The target is an MmcQ/YjbR family DNA-binding protein from Fructilactobacillus lindneri.

Target sequence: MITKKEVLDYVNDAYDTKPAYIFKKFPDYCVLKHTSNGKWYGIIMNVPEVKLGINGTAENYVIDLKVQKELVGLLQSKKGIFPAYHMNKEHWISVDLDIYENFKELKGLIDESYDLTS

Starting binder sequence: QEEVDPNGLTLVERLLALFRAIREALRRRGIKTEDEEADEKGEDYPSSFRAFLRAHGETYEPQ

Here is the predicted structure of the unmutated complex.
Amino acid sequence: MITKKEVLDYVNDAYDTKPAYIFKKFPDYCVLKHTSNGKWYGIIMNVPEVKLGINGTAENYVIDLKVQKELVGLLQSKKGIFPAYHMNKEHWISVDLDIYENFKELKGLIDESYDLTS
Amino acid sequence: QEEVDPNGLTLVERLLALFRAIREALRRRGIKTEDEEADEKGEDYPSSFRAFLRAHGETYEPQ
Repeated sequence: MITKKEVLDYVNDAYDTKPAYIFKKFPDYCVLKHTSNGKWYGIIMNVPEVKLGINGTAENYVIDLKVQKELVGLLQSKKGIFPAYHMNKEHWISVDLDIYENFKELKGLIDESYDLTS
Repeated sequence: QEEVDPNGLTLVERLLALFRAIREALRRRGIKTEDEEADEKGEDYPSSFRAFLRAHGETYEPQ
């Protein structure tokens, strides 16, 4: 289990990113933006498990990340990686923070999203 | 399950490094990838996310 706080601490340390809480009806949704140009490289949301296609009624934190188009299918074969919730499924994935265990890999995915959106 | 090599990199980490190296090599030649072209055009920003926000009475303005 990876926490939202751990992700926010990482992006603050690596990229000086402060989470942007820009959704009035979804106060826990936050956007990770480049400080230089305001482009989005991540979105953290709390999502019902049913919307991710998994059994359950709990809400999990997910992070949507842009990835290399050719890797979308391979990444979705991993436990805890799903088709992107709301973002373009051809270029983005959702990583479920309650399921995905390898934080080092997640940091790599975050770094890739950052590079792709530069 | 991901296989881990002797240097502690998983298959995912190795693939990310490979694609990044390819992308960087293309950048040095002035060649954009499909992902970079989509990003420049804003096509990554899905109309469905904006429609979702409007259905819930939300708007957003990129800064």

All structures and changes in binding described here are computed predictions, not laboratory measurements.

## Step 1: D35S and E58I

The binder receives D35S in helix 2 and E58I in its C-terminal loop, and is predicted to bind more tightly. D35 places a negative charge near target E70. Serine removes that likely repulsion and keeps the hydrogen bonds with target K66, K69 and H91. It loses one to target Q68, but binder T33 now supplies one.

At position 58, isoleucine gives up glutamate's hydrogen bonds to the backbone of target K24 and K25 and rests against the nonpolar target residues I22 and F23. Either substitution could account for the gain, and both enter the working design.

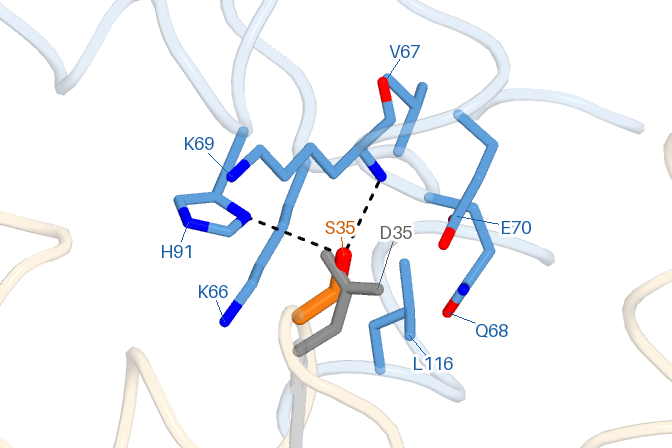
Close-up of D35S, with the old side chain in gray, the new one in orange, and target residues including K66, Q68, K69, E70 and H91 in blue. The close-ups each come from a single predicted structure, whose polar contacts are dashed; the text follows the consensus of the predictions, so the two can differ.

## Step 2: D39S

D39S, in binder helix 2, is predicted to be harmless but brings no gain. Aspartate forms a salt bridge with target K39, whereas the smaller, neutral serine only grazes the target. The salt bridge therefore seems to contribute little, as is common when water competes for both charges. The working design keeps D39.

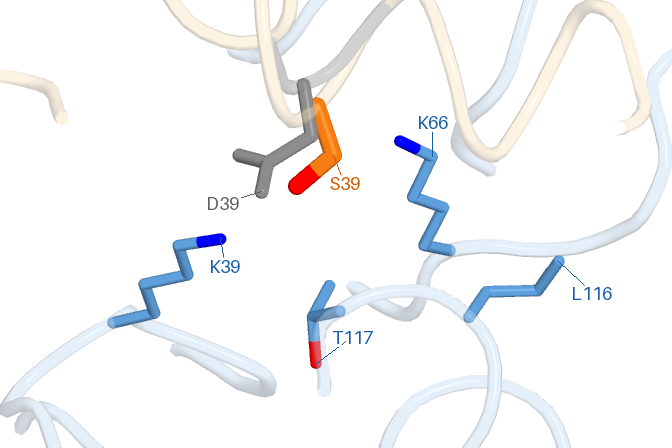
Binder substitution D39S with target K39, K66, L116 and T117.

## Step 3: E61P

With E61P, near the binder's C-terminus, the predicted effect is positive. Neither residue has a lasting contact with the target, and the one addition, binder T33 packing against target Q68, does not readily explain the result. Proline may help by restricting a flexible tail, or the loss of a negative charge may matter. P61 joins the working design.

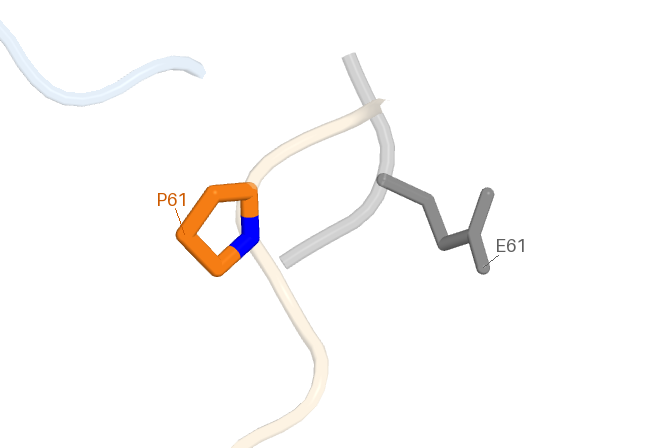
E61P, with the old binder laid onto the new pose and no target residue near enough to draw.

## Step 4: E3P

E3P makes the same exchange in the binder's N-terminal loop and leaves predicted binding about level. Position 3 has no steady hold on the target before or after. A salt bridge from binder R20 to target E112 disappears without apparent cost. The substitution is not retained.

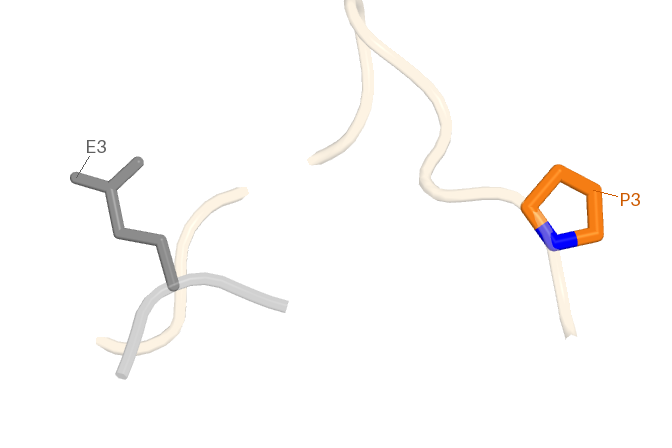
E3P, with the old binder superimposed on the new pose and no target residue within drawing range.

## Step 5: E34Y and Y45E

Combining E34Y in helix 2 with Y45E in the following loop makes the design far less likely to bind, by the model. In the working design, E34 pairs with target K69, and Y45 lies against target W40 and M87.

The variant cannot be placed reliably on the target, so its new contacts are unknown. A charged glutamate is plausibly a poor replacement for an aromatic ring beside tryptophan and methionine, but the bulky tyrosine at 34 may also be responsible. Both substitutions are discarded.

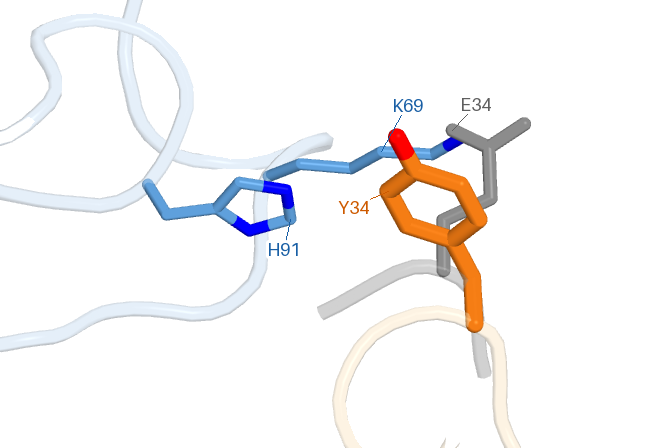
Binder substitution E34Y with target K69 and H91.

## Step 6: Y45V, P46S and H56E

The loop substitutions Y45V and P46S, together with H56E in helix 3, are predicted to diminish binding. Valine still touches target M87 but lacks tyrosine's contact with target W40. Serine replaces proline's packing against target M87 and N88 with hydrogen bonds to the backbone of target H86. Nearby, binder F49 leaves target W40 and I43 for target F23.

E56 exchanges histidine's packing against target F23, K25 and F26 for a hydrogen bond to the backbone of target K24. Poorer packing around target W40 and M87 is a reasonable explanation, although this step cannot separate the three substitutions. The working design stays as it is.

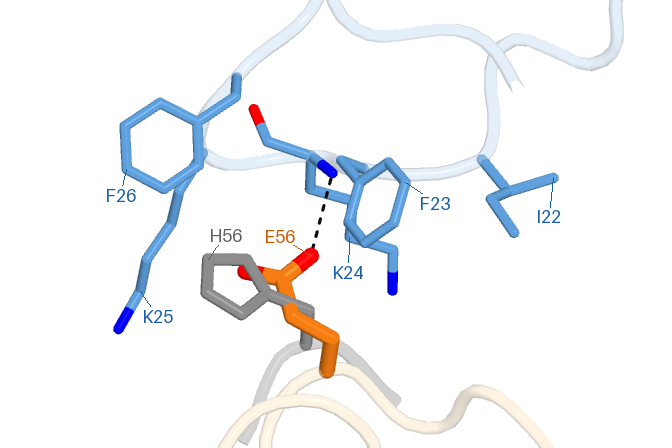
Binder substitution H56E with target I22, F23, K24, K25 and F26.

## Step 7: R20P

R20P, within binder helix 1, is predicted to be very harmful. Arginine suits this acidic part of the target, forming salt bridges with E112 and D115 and a hydrogen bond to the backbone of D111. Proline scarcely reaches target D115.

Binder R27 also loses its bonds to target D115, and binder T33 its hydrogen bond to target Q68. Proline lacks the amide hydrogen needed for regular helical bonding, so it may distort the helix as well as remove a useful charge. R20 stays.

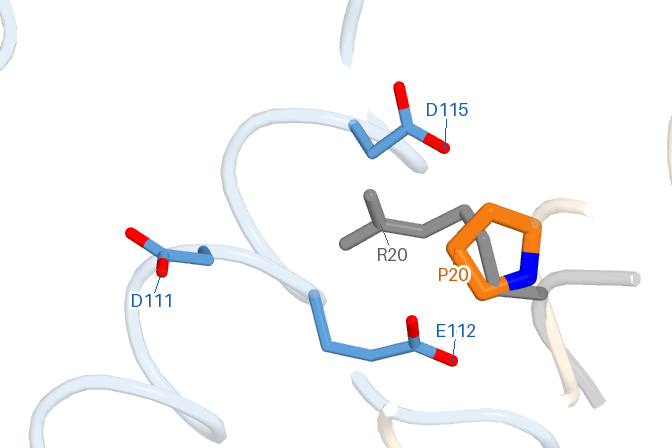
Binder substitution R20P with target D111, E112 and D115.

## Step 8: L16I and F49K

A variant with L16I in helix 1 and F49K in helix 3 is predicted to bind much more weakly. Isoleucine, which branches closer to the backbone than leucine, keeps the contacts with target L109 and E112 but loses target G108. F49 fits among target W40, I43, H86 and M87, and of these lysine retains only W40.

Putting a charge in that largely nonpolar site looks costly. However, binder R20 also loses its salt bridge with target D115, so a disturbance along helix 1 may contribute. Neither substitution is kept.

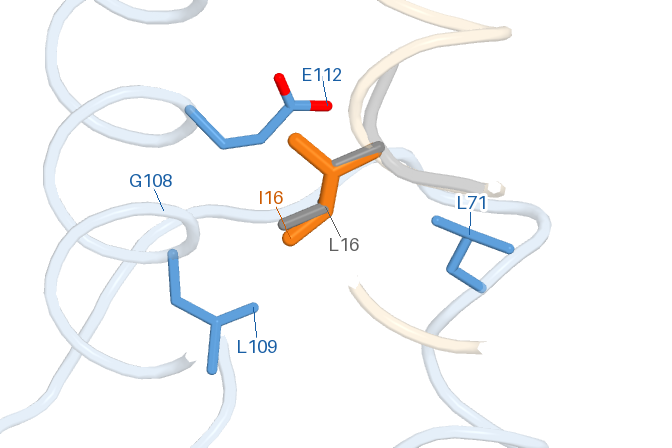
Binder substitution L16I with target L71, G108, L109 and E112.

## Step 9: E34A

For E34A, in binder helix 2, the predicted effect is roughly neutral. Alanine cannot form glutamate's salt bridge with target K69 and only brushes target H91. This suggests that losing the bridge is not enough to explain step 5, leaving the added tyrosine, Y45E or their combination as likelier causes. The working design retains E34.

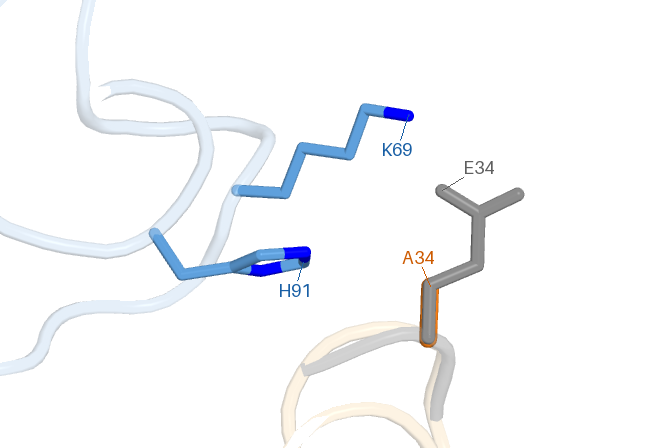
Binder substitution E34A with target K69 and H91.

## Step 10: H56E

H56E, now made alone in helix 3, is predicted to boost binding. Glutamate loses histidine's contact with target F26, but still lies against target F23 and K25 and adds hydrogen bonds to the backbone of target K24 and K25. A carboxylate is a good acceptor for backbone amides, and the two lysines probably make its charge welcome.

The loss in step 6 now points toward the other two substitutions, showing how a group can conceal a useful member. E56 is carried forward.

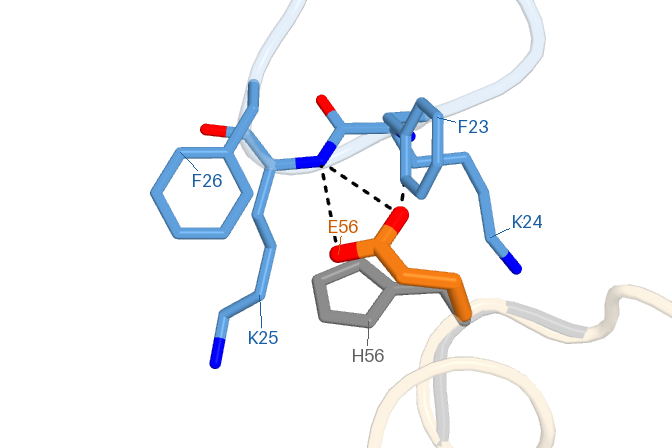
Binder substitution H56E with target F23, K24, K25 and F26.

## Step 11: E34A and D39T

E34A and D39T, both in helix 2, are together predicted to be harmful. The salt bridges with target K69 and K39 both disappear, while threonine makes a hydrogen bond to target K66. Binder R23 also stops packing against target Q68.

Each bridge appears dispensable alone in steps 2 and 9. Removing both acids from this lysine-rich region may cost more, or the β-branched threonine may suit the helix poorly. Since D39T is not tested alone, the question remains open. The pair is dropped.

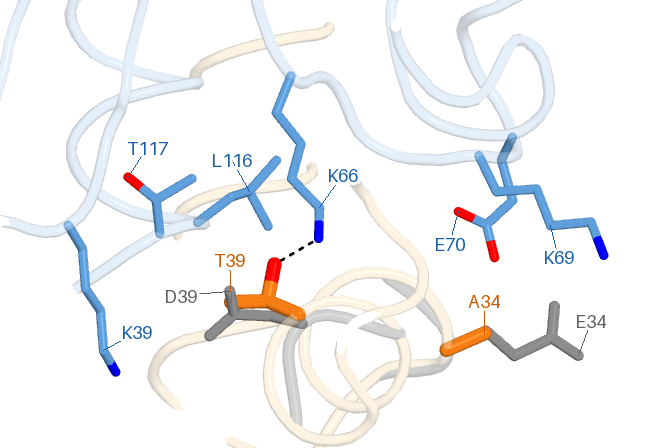
Binder substitutions D39T and E34A with target residues including K39, K66, K69 and E70.

## Step 12: Y45V, P46S and A55E

When Y45V and P46S are joined by A55E in helix 3, the design is less likely to bind, by the model. Position 55 makes no consistent target contact as either residue. The loop behaves as in step 6: V45 loses target W40, S46 bonds to the backbone of target H86, and binder F49 separates from target W40 and I43.

The recurrence suggests that the loop pair is responsible, although an effect of A55E cannot be excluded. None of the three is adopted.

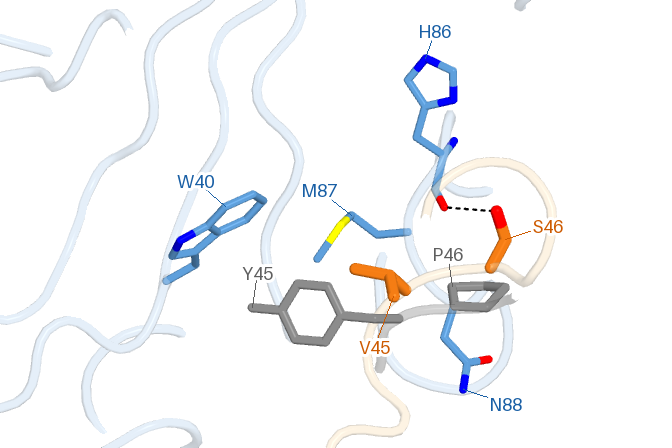
Binder substitutions P46S and Y45V with target W40, H86, M87 and N88.

## Step 13: P46S

On its own, P46S has a strongly negative predicted effect. Serine again trades packing against target M87 and N88 for hydrogen bonds to the backbone of target H86, and binder F52 loses touch with that histidine. Proline's ring probably both fits the surface and holds the loop in shape ahead of helix 3, and new hydrogen bonds need not repay that loss.

The contacts do not explain why the penalty is larger here than in the combinations. P46 remains in the working design.

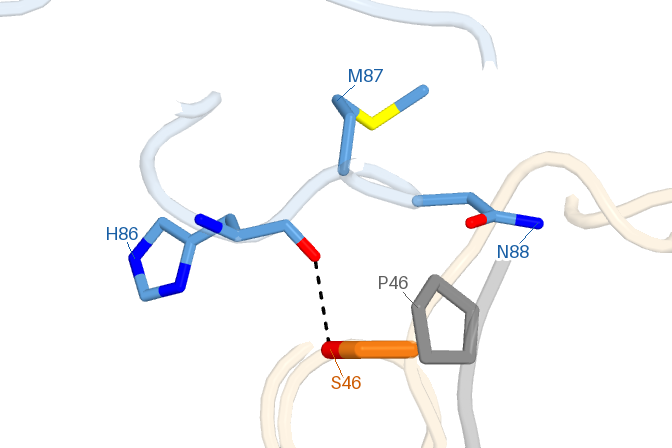
Binder substitution P46S with target H86, M87 and N88.

## Step 14: E2D, P46S and F52L

With E2D near the N-terminus, P46S in the loop and F52L in helix 3, the binder is predicted to bind more weakly. The shorter D2 loses the salt bridge with target K78 while remaining near the like charge of target E105. L52 keeps phenylalanine's contacts with target F23 and F26, but not with target H86.

S46 makes its familiar exchange of packing for hydrogen bonds and, given step 13, is the leading suspect. The working design is unchanged.

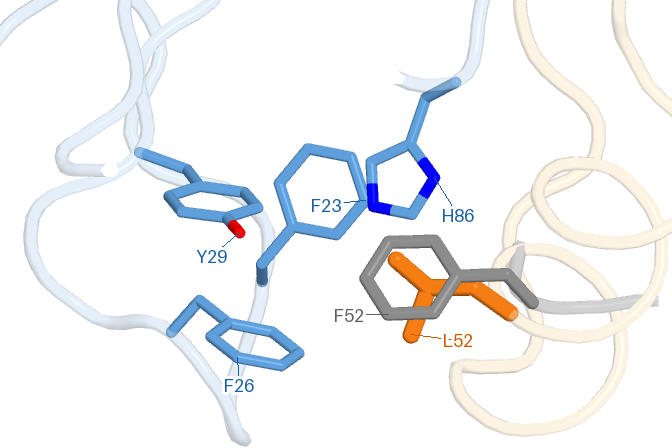
Binder substitution F52L with target F23, F26, Y29 and H86.

## Step 15: L9Y, V12Y and E43N

V12Y in helix 1 and the loop substitutions L9Y and E43N are predicted to diminish binding sharply. Beforehand, L9 hardly meets target K104, V12 nestles against target L75, K78 and E105, and the backbone of E43 forms a hydrogen bond to target N88.

No dependable arrangement of the complex emerges for the variant. Tyrosine may be too large for the space that valine occupies, but the loss cannot be assigned to one substitution. All three are set aside.

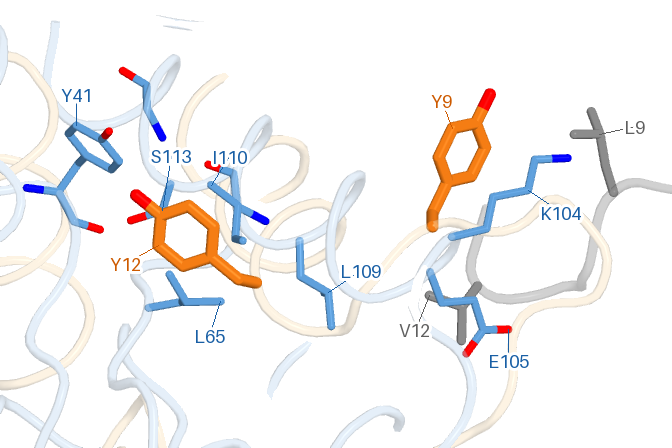
V12Y and L9Y, with the variant laid onto the earlier design's pose and target residues including K104, E105 and L109.

## Step 16: P46S and F52L

Pairing P46S with F52L gives a negative predicted effect. Both positions make the same contacts as in step 14, with S46 bonded to the backbone of target H86 and L52 against target F23 and F26. E2D is thus not needed for the loss. The penalty is milder than for P46S alone, which hints that leucine partly compensates. The pair is not carried forward.

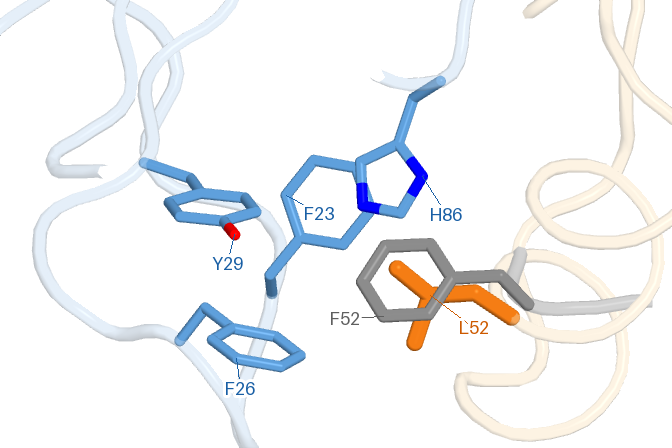
Close-up of binder F52L beside target F23, F26, Y29 and H86.

## Step 17: E2D, S47P and F52L

E2D and F52L, combined with S47P at the start of helix 3, are predicted to be helpful. This time D2 keeps the salt bridge with target K78. L52 touches only target F23, giving up phenylalanine's contacts with target F26 and H86, and position 47 has no stable target contact before or after.

These contacts offer no clear reason for the gain. Proline is often well tolerated in the first turn of a helix, where its missing amide hydrogen matters little, so P47 may stiffen the segment between binder P46 and F49. Its effect is not isolated, however, and all three substitutions enter the working design.

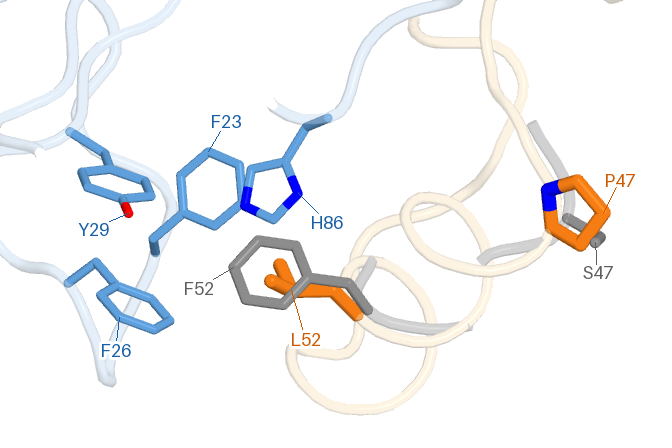
Binder substitutions F52L and S47P with target F23, F26, Y29 and H86.

## The final design

The best design overall carries E2D, D35S, S47P, F52L, H56E, E58I and E61P. It is predicted to bind much more tightly than the starting binder, and its interface is modelled with confidence.

Final binder sequence: QDEVDPNGLTLVERLLALFRAIREALRRRGIKTESEEADEKGEDYPPSFRALLRAEGITYPPQ

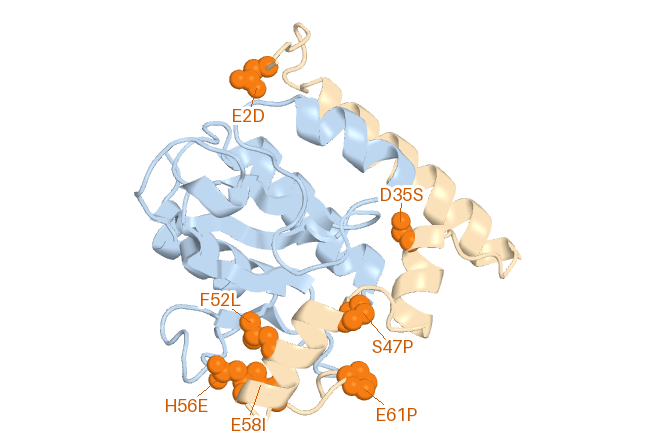
The whole final complex, with the target in pale blue, the binder in pale orange and the side chains that differ from the start as orange spheres.

## What the target wants from a binder

Along binder helix 1, the predictions favor nonpolar side chains followed by positive ones. V12, L15, L16 and F19 cover a target surface that includes L71, L75 and L109, while binder R20, R23 and R27 meet the acidic patch at target E112 and D115. Of these binder positions, only 20 is tested alone, so the case for the others rests mainly on modelled contacts.

Around target W40 and M87, the predictions favor aromatic residues at binder positions 45 and 49 and, most clearly, proline at 46. The target loop from I22 to K25 is best matched by glutamate at binder position 56, and accommodates nonpolar residues at 52, 53 and 58. A small, neutral polar residue at binder position 35 appears to suit the neighborhood of target E70. Away from the contacts, proline is favored at binder position 61 and belongs to a helpful combination at 47.

The predictions argue against proline at position 20 inside helix 1 and against serine at 46. With less certainty, because the substitutions come in groups, they also disfavor charges at 45 and 49, valine at 45, bulky residues at 9 and 12, and removing the acids at 34 and 39 together.